Engineer: A glutamate stands out at this site, a charge among greasy side chains on the helices of large ribosomal subunit protein uL29, from the Microgenomates group.

The target sequence is: MKKDLKEIYSKTEKELRDLVKEKREELFRLNLDLRQNKLKNTRSIFNTRKEIARLLTLIREKELVLRQAPPEADRQDKTPKEAKQL

The starting nanobody is: QVQLQESGGGLVQAGGSLRLSCTVSGRIGRYGTLGWFRQAAGKGREFVAAMNRPSGSTYHTDSVKGRFTISKDSAKNTMYLQMNSLKPEDTAVYYCAHSYDLWISVDEEDYANWGQGTQVTVSS

Here is the predicted structure of the unmutated complex.
């Protein structure tokens, strides 16, 4: 299984929080579909929960960096580290 | 509910080209991945290429990289697979698939919705 996180790592904390909100809405809808027997495979529910957890971890990482960063002089794009590919 | 329908398959000579289409209907949301898988006779279904819907980023398996190109027409809710320099080894039933995942996956188990498939046959 290969997944690429590069575009998500470049998002701001606010953009990530908006994405978490949208994924939580999607999770809610998937659970409704499951209860209504409209969802054949529960893998999407599991994957969505995992994605929300990873997004919350990324938000926490950005919060820690911002608290300890020097005064902003430059902005640079961030690239995903190799260890974050699962 | 998401529905996918492939079209564009057929018989083509080796070295030729085909363009497959995948039309998407139903509630697909803003996020997710649309991908192509293929299954040759007597073999398992294997990943070909996919596109992350929000970013437009694509990923291709090594055997088709440089020959196949994935693109989209958002106004028509259609994804395309342009297949160039076709080889007999590309002969298979090609499936369009949809995943809710934010990231591209090569694992068929991560795709929630599937089309019915279209046959591509490449003659030598």
């Amino acid at each position: 299984m290969k997944k690429d996180l590069k575009e998500i790592y470049s998002k701001t904390e606010k953009e990530l929080r908006d994405l978490v909100k949208e994924k939580r809405e999607e999770l809610f809808r998937l659970n409704l579909d499951l209860r209504q027997n409209k969802l054949k495979n529960t893998r999407s529910i599991f994957n969505t929960r995992k994605e929300i957890a990873r997004l919350l971890t990324l938000i926490r990482e950005k919060e820690l960096v911002l608290r300890q960063a020097p005064p902003e002089a430059d902005r640079q794009d961030k690239t995903p580290k190799e260890a974050k590919q699962l | 509910q998401v529905q996918l329908q492939e079209s564009g398959g057929g018989l083509v000579q080796a070295g030729g080209s085909l363009r497959l289409s995948c039309t998407v209907s139903g509630r697909i949301g803003r996020y997710g991945t649309l991908g192509w898988f293929r299954q040759a006779a007597g073999k398992g279904r294997e990943f070909v290429a996919a596109m992350n819907r929000p970013s437009g980023s694509t990923y291709h398996t090594d055997s088709v990289k440089g020959r196949f190109t994935i693109s989209k027409d958002s106004a028509k809710n259609t994804m395309y697979l342009q297949m160039n320099s076709l080889k007999p080894e590309d002969t298979a039933v090609y499936y369009c698939a949809h995943s809710y995942d934010l990231w591209i996956s090569v694992d068929e188990e991560d795709y929630a919705n599937w089309g019915q498939g279209t046959q591509v046959t490449v003659s030598s």

Analyst: That glutamate is target E51, and the nanobody's CDR3 loop lies against it. Numbering runs sequentially along each chain. All structures and binding effects here come from computation, not measurement. Each variant is compared with the parent, the best design so far.

Engineer: What comes of L to H at position 102 and V to E at position 106, both in CDR3?

Analyst: Predicted binding is much weaker. Binder L102 rests against target I8, L19, K23 and E51, while V106 only grazes target M1. The variant has no reliable pose, but polar histidine may suit that partly greasy pocket poorly.

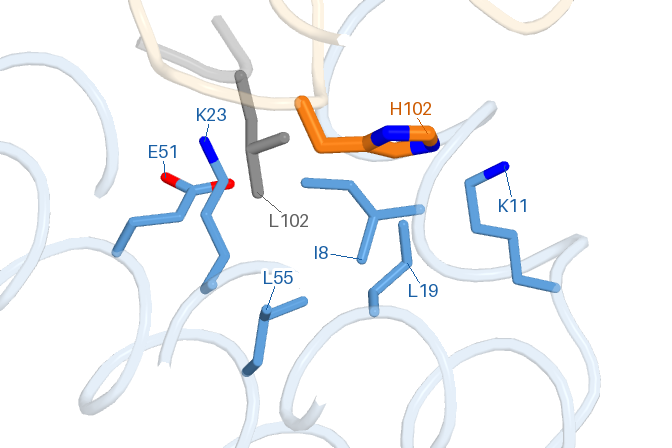
L to H at position 102 near target I8, L19 and E51, with the old side chain gray, the new one orange and target residues blue. Only one of the repeated predictions is pictured each time, with dashes for its possible hydrogen bonds; some don't hold up in repeat predictions, and the text doesn't count them.

Engineer: And R to Q at position 27, in CDR1, with W to T at position 103, in CDR3?

Analyst: It comes out far behind in the prediction, with its placement uncertain. Glutamine removes a positive charge beside target R29, but threonine is probably too small to replace the tryptophan covering target D4, L5, I8 and E51.

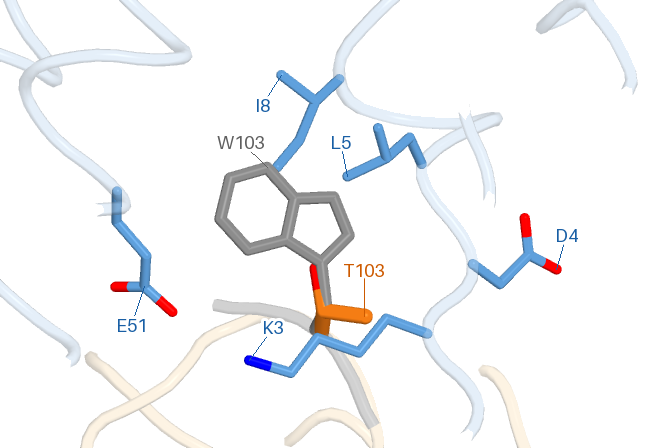
W to T at position 103, laid onto the parent's pose, near target L5, I8 and E51.

Engineer: What about N to R at position 52, in CDR2, and E to G at position 109, in CDR3?

Analyst: This variant is predicted to bind more tightly and becomes the parent. Binder N52 has no lasting contact, whereas arginine reaches the target's acidic D4 and E7 and forms salt bridges. G109 trades a salt bridge with target R43 for backbone hydrogen bonds to N41 and R43. Binder I104 and V106 also gain backbone pairing with target K3 and M1. Either change could be responsible.

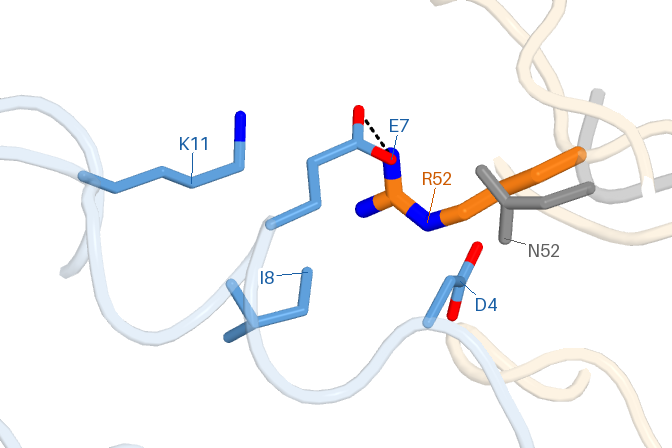
N to R at position 52, near target D4 and E7.

Engineer: How about S to G at position 57, in CDR2, with D to S at position 110, in CDR3?

Analyst: They are predicted to destabilize the complex greatly, and no dependable pose emerges. Binder S57 hydrogen-bonds to target E7, and D110 pairs with target K2 and R43 while hydrogen-bonding to N47. Removing that hydroxyl and that charge may loosen both loops.

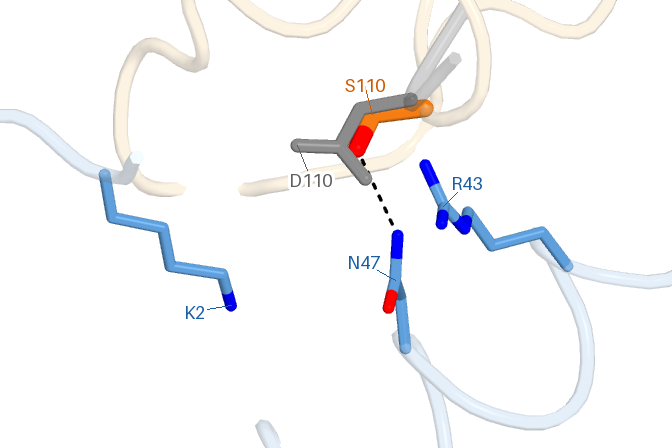
D to S at position 110, near target K2, R43 and N47.

Engineer: Suppose we take I to N at position 104 and D to H at position 110?

Analyst: That is expected to be a much weaker binder, with no settled pose. Binder I104 lies against target K3, and asparagine offers less nonpolar surface. Histidine, like serine, lacks the negative charge that suits target K2 and R43.

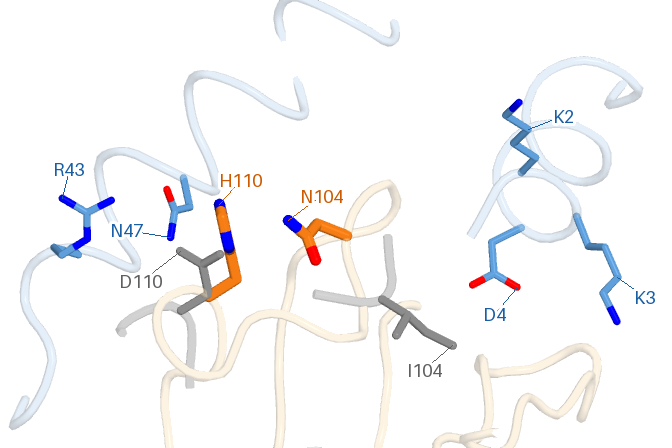
D to H at position 110 and I to N at position 104, near target K2, K3, R43 and N47.

Engineer: And I to L at position 104 with G to N at position 109?

Analyst: Predicted binding is weaker. L104 loses the packing and backbone bond with target K3, and N109 merely brushes target N41 and R43, where glycine hydrogen-bonds. Some CDR2 contacts with target E7 and K3 also go. Isoleucine's branching and glycine's flexibility may help position the backbone.

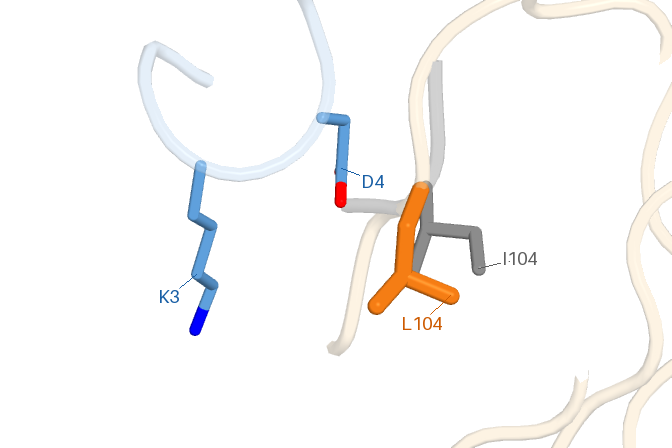
I to L at position 104, near target K3 and D4.

Engineer: What happens with Y to I at position 59, in CDR2, and Y to F at position 100, in CDR3?

Analyst: The prediction puts it far behind, without a trustworthy pose. Binder Y59 leans on target K3. Y100 lies across target E26, L30 and S44, its backbone bonded to K23. Phenylalanine keeps that ring, so the hydroxyl may matter, though the contacts don't show how.

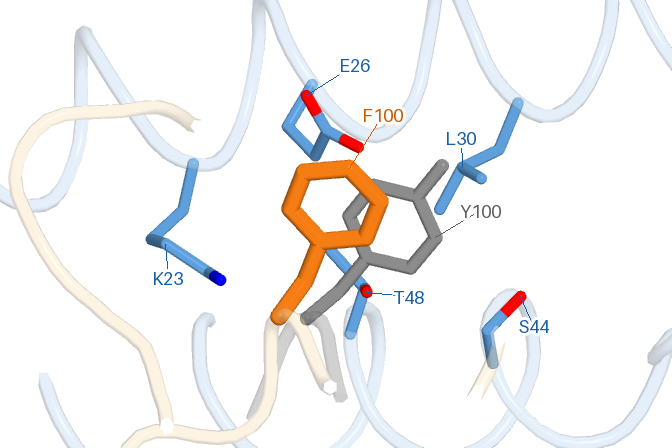
Y to F at position 100, near target K23, E26, L30 and S44.

Engineer: And R to P at position 30, in CDR1, with Y to L at position 111, in CDR3?

Analyst: It is predicted to bind much more weakly, and its position is unresolved. Proline cannot keep binder R30's salt bridge with target E22 and may distort the loop. Y111 bonds to target N41 through its backbone, so leucine's effect is unclear.

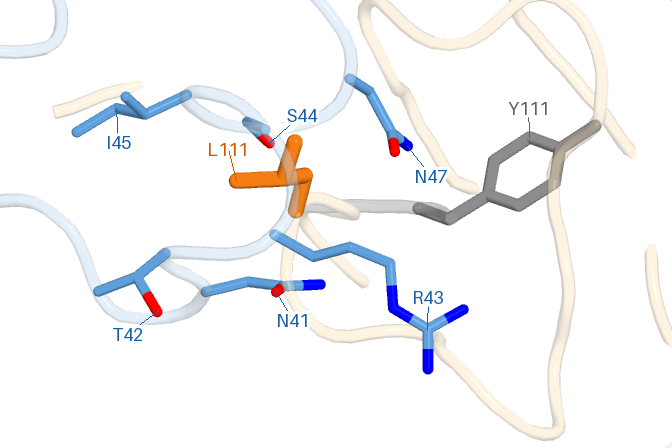
Y to L at position 111, laid onto the parent's pose, near target N41, R43 and S44.

Engineer: How do R to Y at position 52 and V to L at position 106 fare?

Analyst: A large drop in binding is predicted, with no convincing pose. Tyrosine cannot form arginine's salt bridges with target D4 and E7. Binder V106 sits against target M1 and K3, where the longer leucine may fit less well.

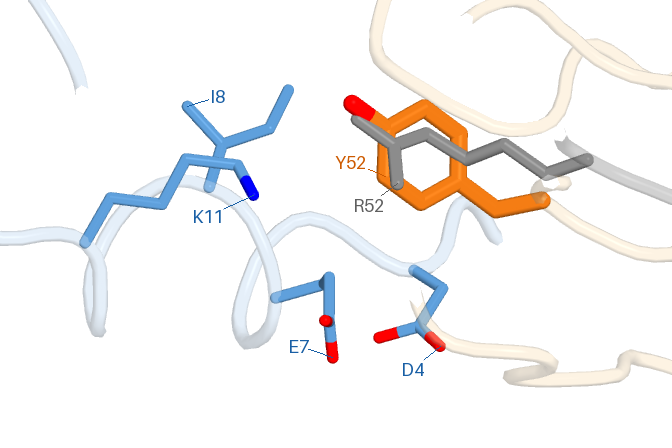
R to Y at position 52, near target D4 and E7.

Engineer: What of I to S at position 28, in CDR1, with W to F at position 103?

Analyst: Predicted binding is far weaker, and the pose is in doubt. Binder I28 only skims target E26, but W103 now spans target K2, L5, I8, E51 and R54. Even phenylalanine may be too small for that patch, though serine could also unsettle CDR1.

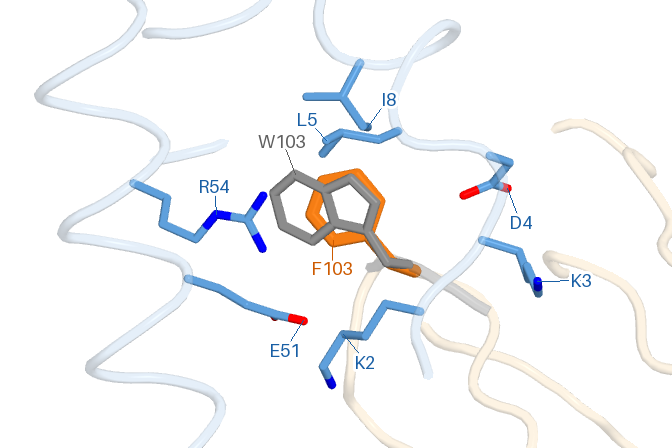
W to F at position 103, laid onto the parent's pose, near target L5, I8, E51 and R54.

Engineer: And L to Y at position 102 with V to T at position 106?

Analyst: This pair comes out ahead in the prediction and is carried forward. Y102 keeps leucine's contact with target L19 and backbone bond to E51, but settles against I8 and K11 instead of K23 and L55. A large ring with a polar tip plausibly suits a greasy pocket edged with charge. Binder W103 gains a backbone bond to target E51, while T106 loses valine's with M1.

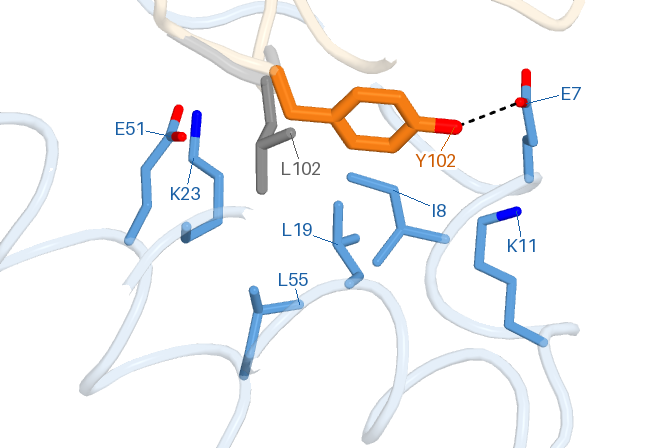
L to Y at position 102, near target I8, K11, L19 and E51.

Engineer: From there, what about Y to F at position 102 and A to G at position 112, in CDR3?

Analyst: The variant is expected to be a far weaker binder. F102 retains target I8, L19 and the E51 bond but loses K11, and G112 loses alanine's faint contact with target S44. Such small shifts don't explain the drop; the missing hydroxyl or a floppier loop might.

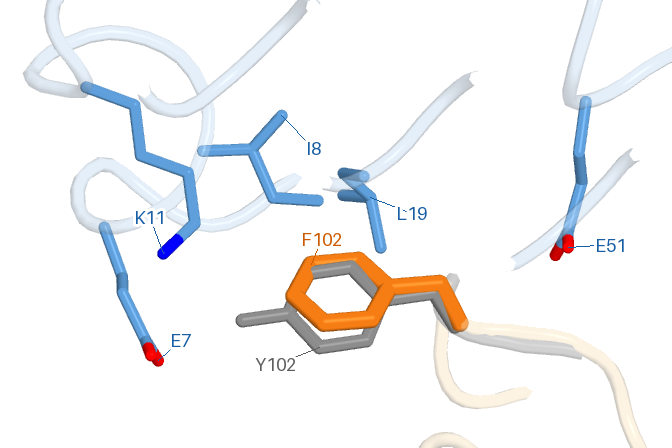
Y to F at position 102, near target I8, K11, L19 and E51.

Engineer: And Y to L at position 59 with Y to H at position 100?

Analyst: They are predicted to destabilize the complex severely, leaving the pose undetermined. Binder Y59 has no consistent contact in this parent, so suspicion falls on Y100, whose cover of target E26 and L30 the smaller histidine may not match.

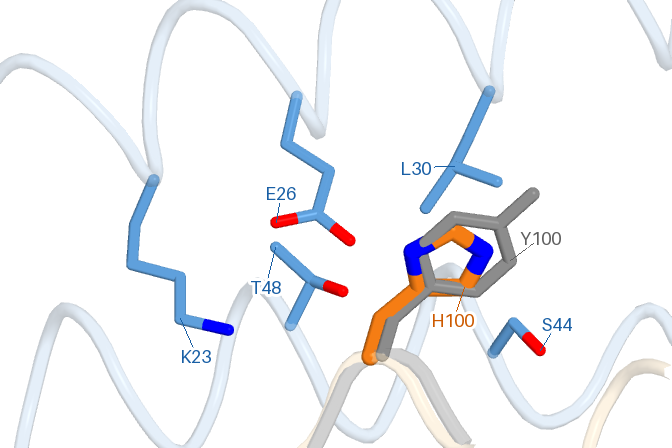
Y to H at position 100, near target K23, E26 and L30.

Engineer: What about D to L at position 101, in CDR3, and W to D at position 103?

Analyst: The predicted binding is much weaker. L101 removes a negative charge near target E51 but loses the hydrogen bond to N47. D103 gains a salt bridge with target R54, yet brings its own charge beside E51 and abandons L5, I8 and L55. The bridge probably cannot repay that lost nonpolar contact.

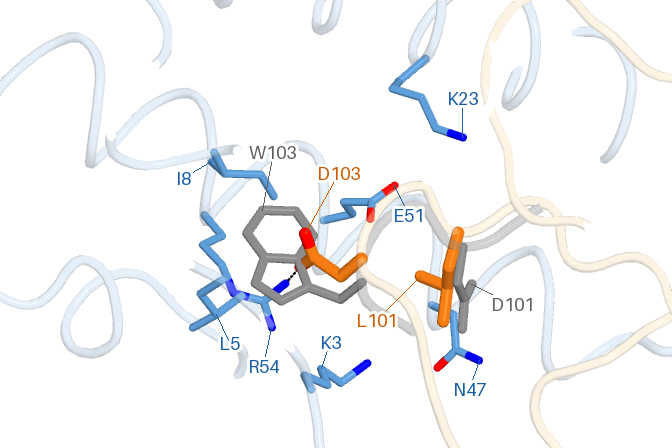
W to D at position 103 and D to L at position 101, near target L5, I8, N47, E51 and R54.

Engineer: And S to G at position 57 with A to H at position 112?

Analyst: It falls far behind in the prediction, with no clear pose. Glycine again removes the hydroxyl bonded to target E7, and histidine may crowd target N41 and S44, which alanine just reaches.

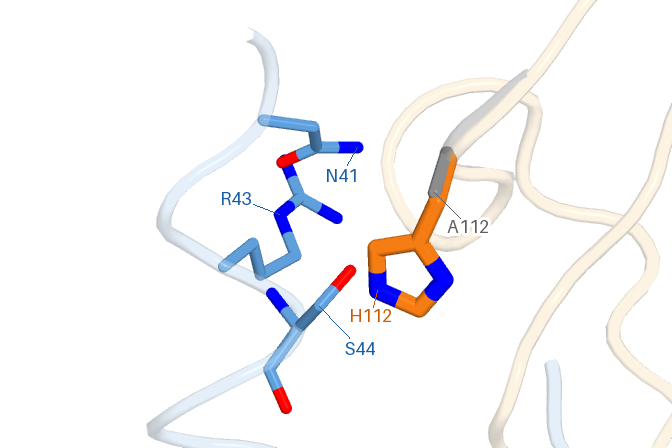
A to H at position 112, laid onto the parent's pose, near target N41, R43 and S44.

Engineer: How about G to N at position 32, in CDR1, and Y to V at position 59?

Analyst: Predicted binding is stronger, and this becomes the parent. Neither old residue holds a stable contact, whereas N32 grazes target E26 and V59 nestles against target K3. Binder Q1, Y31 and R52 gain contacts with target K38, K23 and I8, respectively, suggesting a slightly different seating. Valine's result also hints that the earlier losses with isoleucine and leucine here came from position 100.

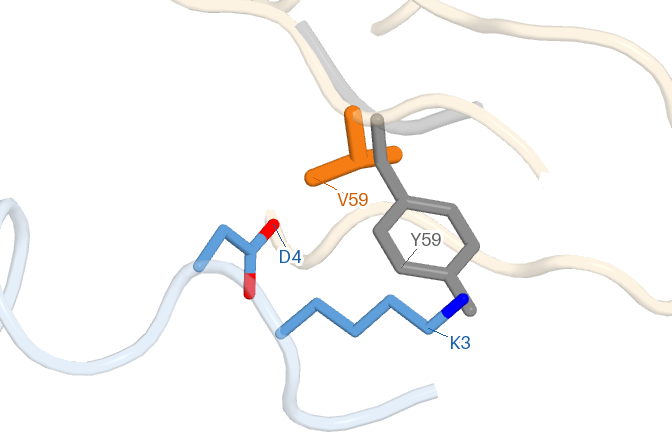
Y to V at position 59, near target K3 and D4.

Engineer: And L to F at position 34, in CDR1, with D to E at position 101?

Analyst: That is predicted to bind far more weakly. Neither residue at 34 steadily touches the target. E101 gains a salt bridge with target K2, but loses the N47 hydrogen bond and stays near E51's like charge. With new polar contacts appearing elsewhere too, the cause is uncertain; the lost bond or strain from phenylalanine may contribute.

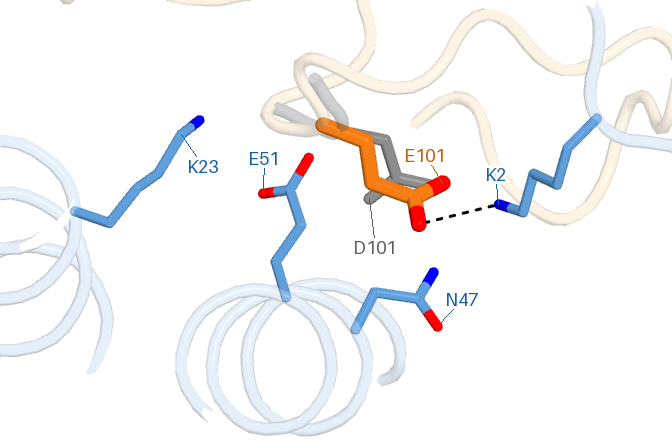
D to E at position 101, near target K2, N47 and E51.

Engineer: Which design is best overall?

Analyst: The one carrying N32, R52, V59, Y102, T106 and G109. It comes out far ahead of the start in the prediction, with a confidently modelled interface.

Its sequence is: QVQLQESGGGLVQAGGSLRLSCTVSGRIGRYNTLGWFRQAAGKGREFVAAMRRPSGSTVHTDSVKGRFTISKDSAKNTMYLQMNSLKPEDTAVYYCAHSYDYWISTDEGDYANWGQGTQVTVSS

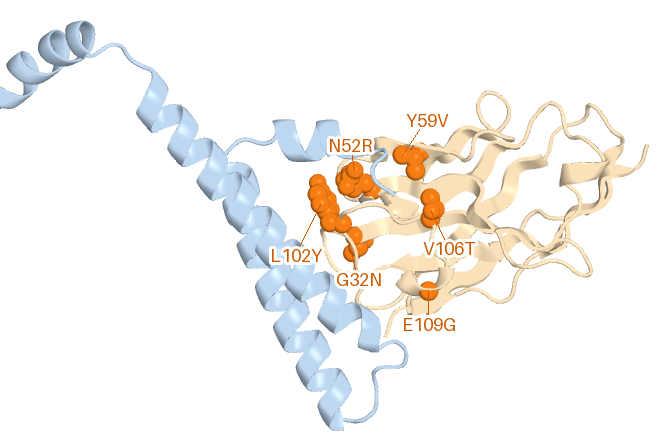
The final complex, with the target pale blue, the binder pale orange and side chains that differ from the start as orange spheres.

Engineer: So what does this target want from a binder?

Analyst: Changes come in pairs, so single positions are judged by inference. The predictions favor an aromatic CDR3 core: Y100 over target E26 and L30, Y102 against I8, K11 and L19, and W103 across L5, I8 and L55, with the backbone of the latter two bonded to E51.

Around that core, they favor short acidic side chains at binder 101 and 110 for target N47, the latter also pairing with R43, and glycine at 109 beside N41. In CDR2, they favor arginine at 52 for target D4 and E7, and serine at 57 for E7. They disfavor shrinking the aromatics, stripping the tyrosine hydroxyls at 100 and 102, removing charge at 52 or 110, and trading nonpolar cover or the N47 hydrogen bond for a new salt bridge.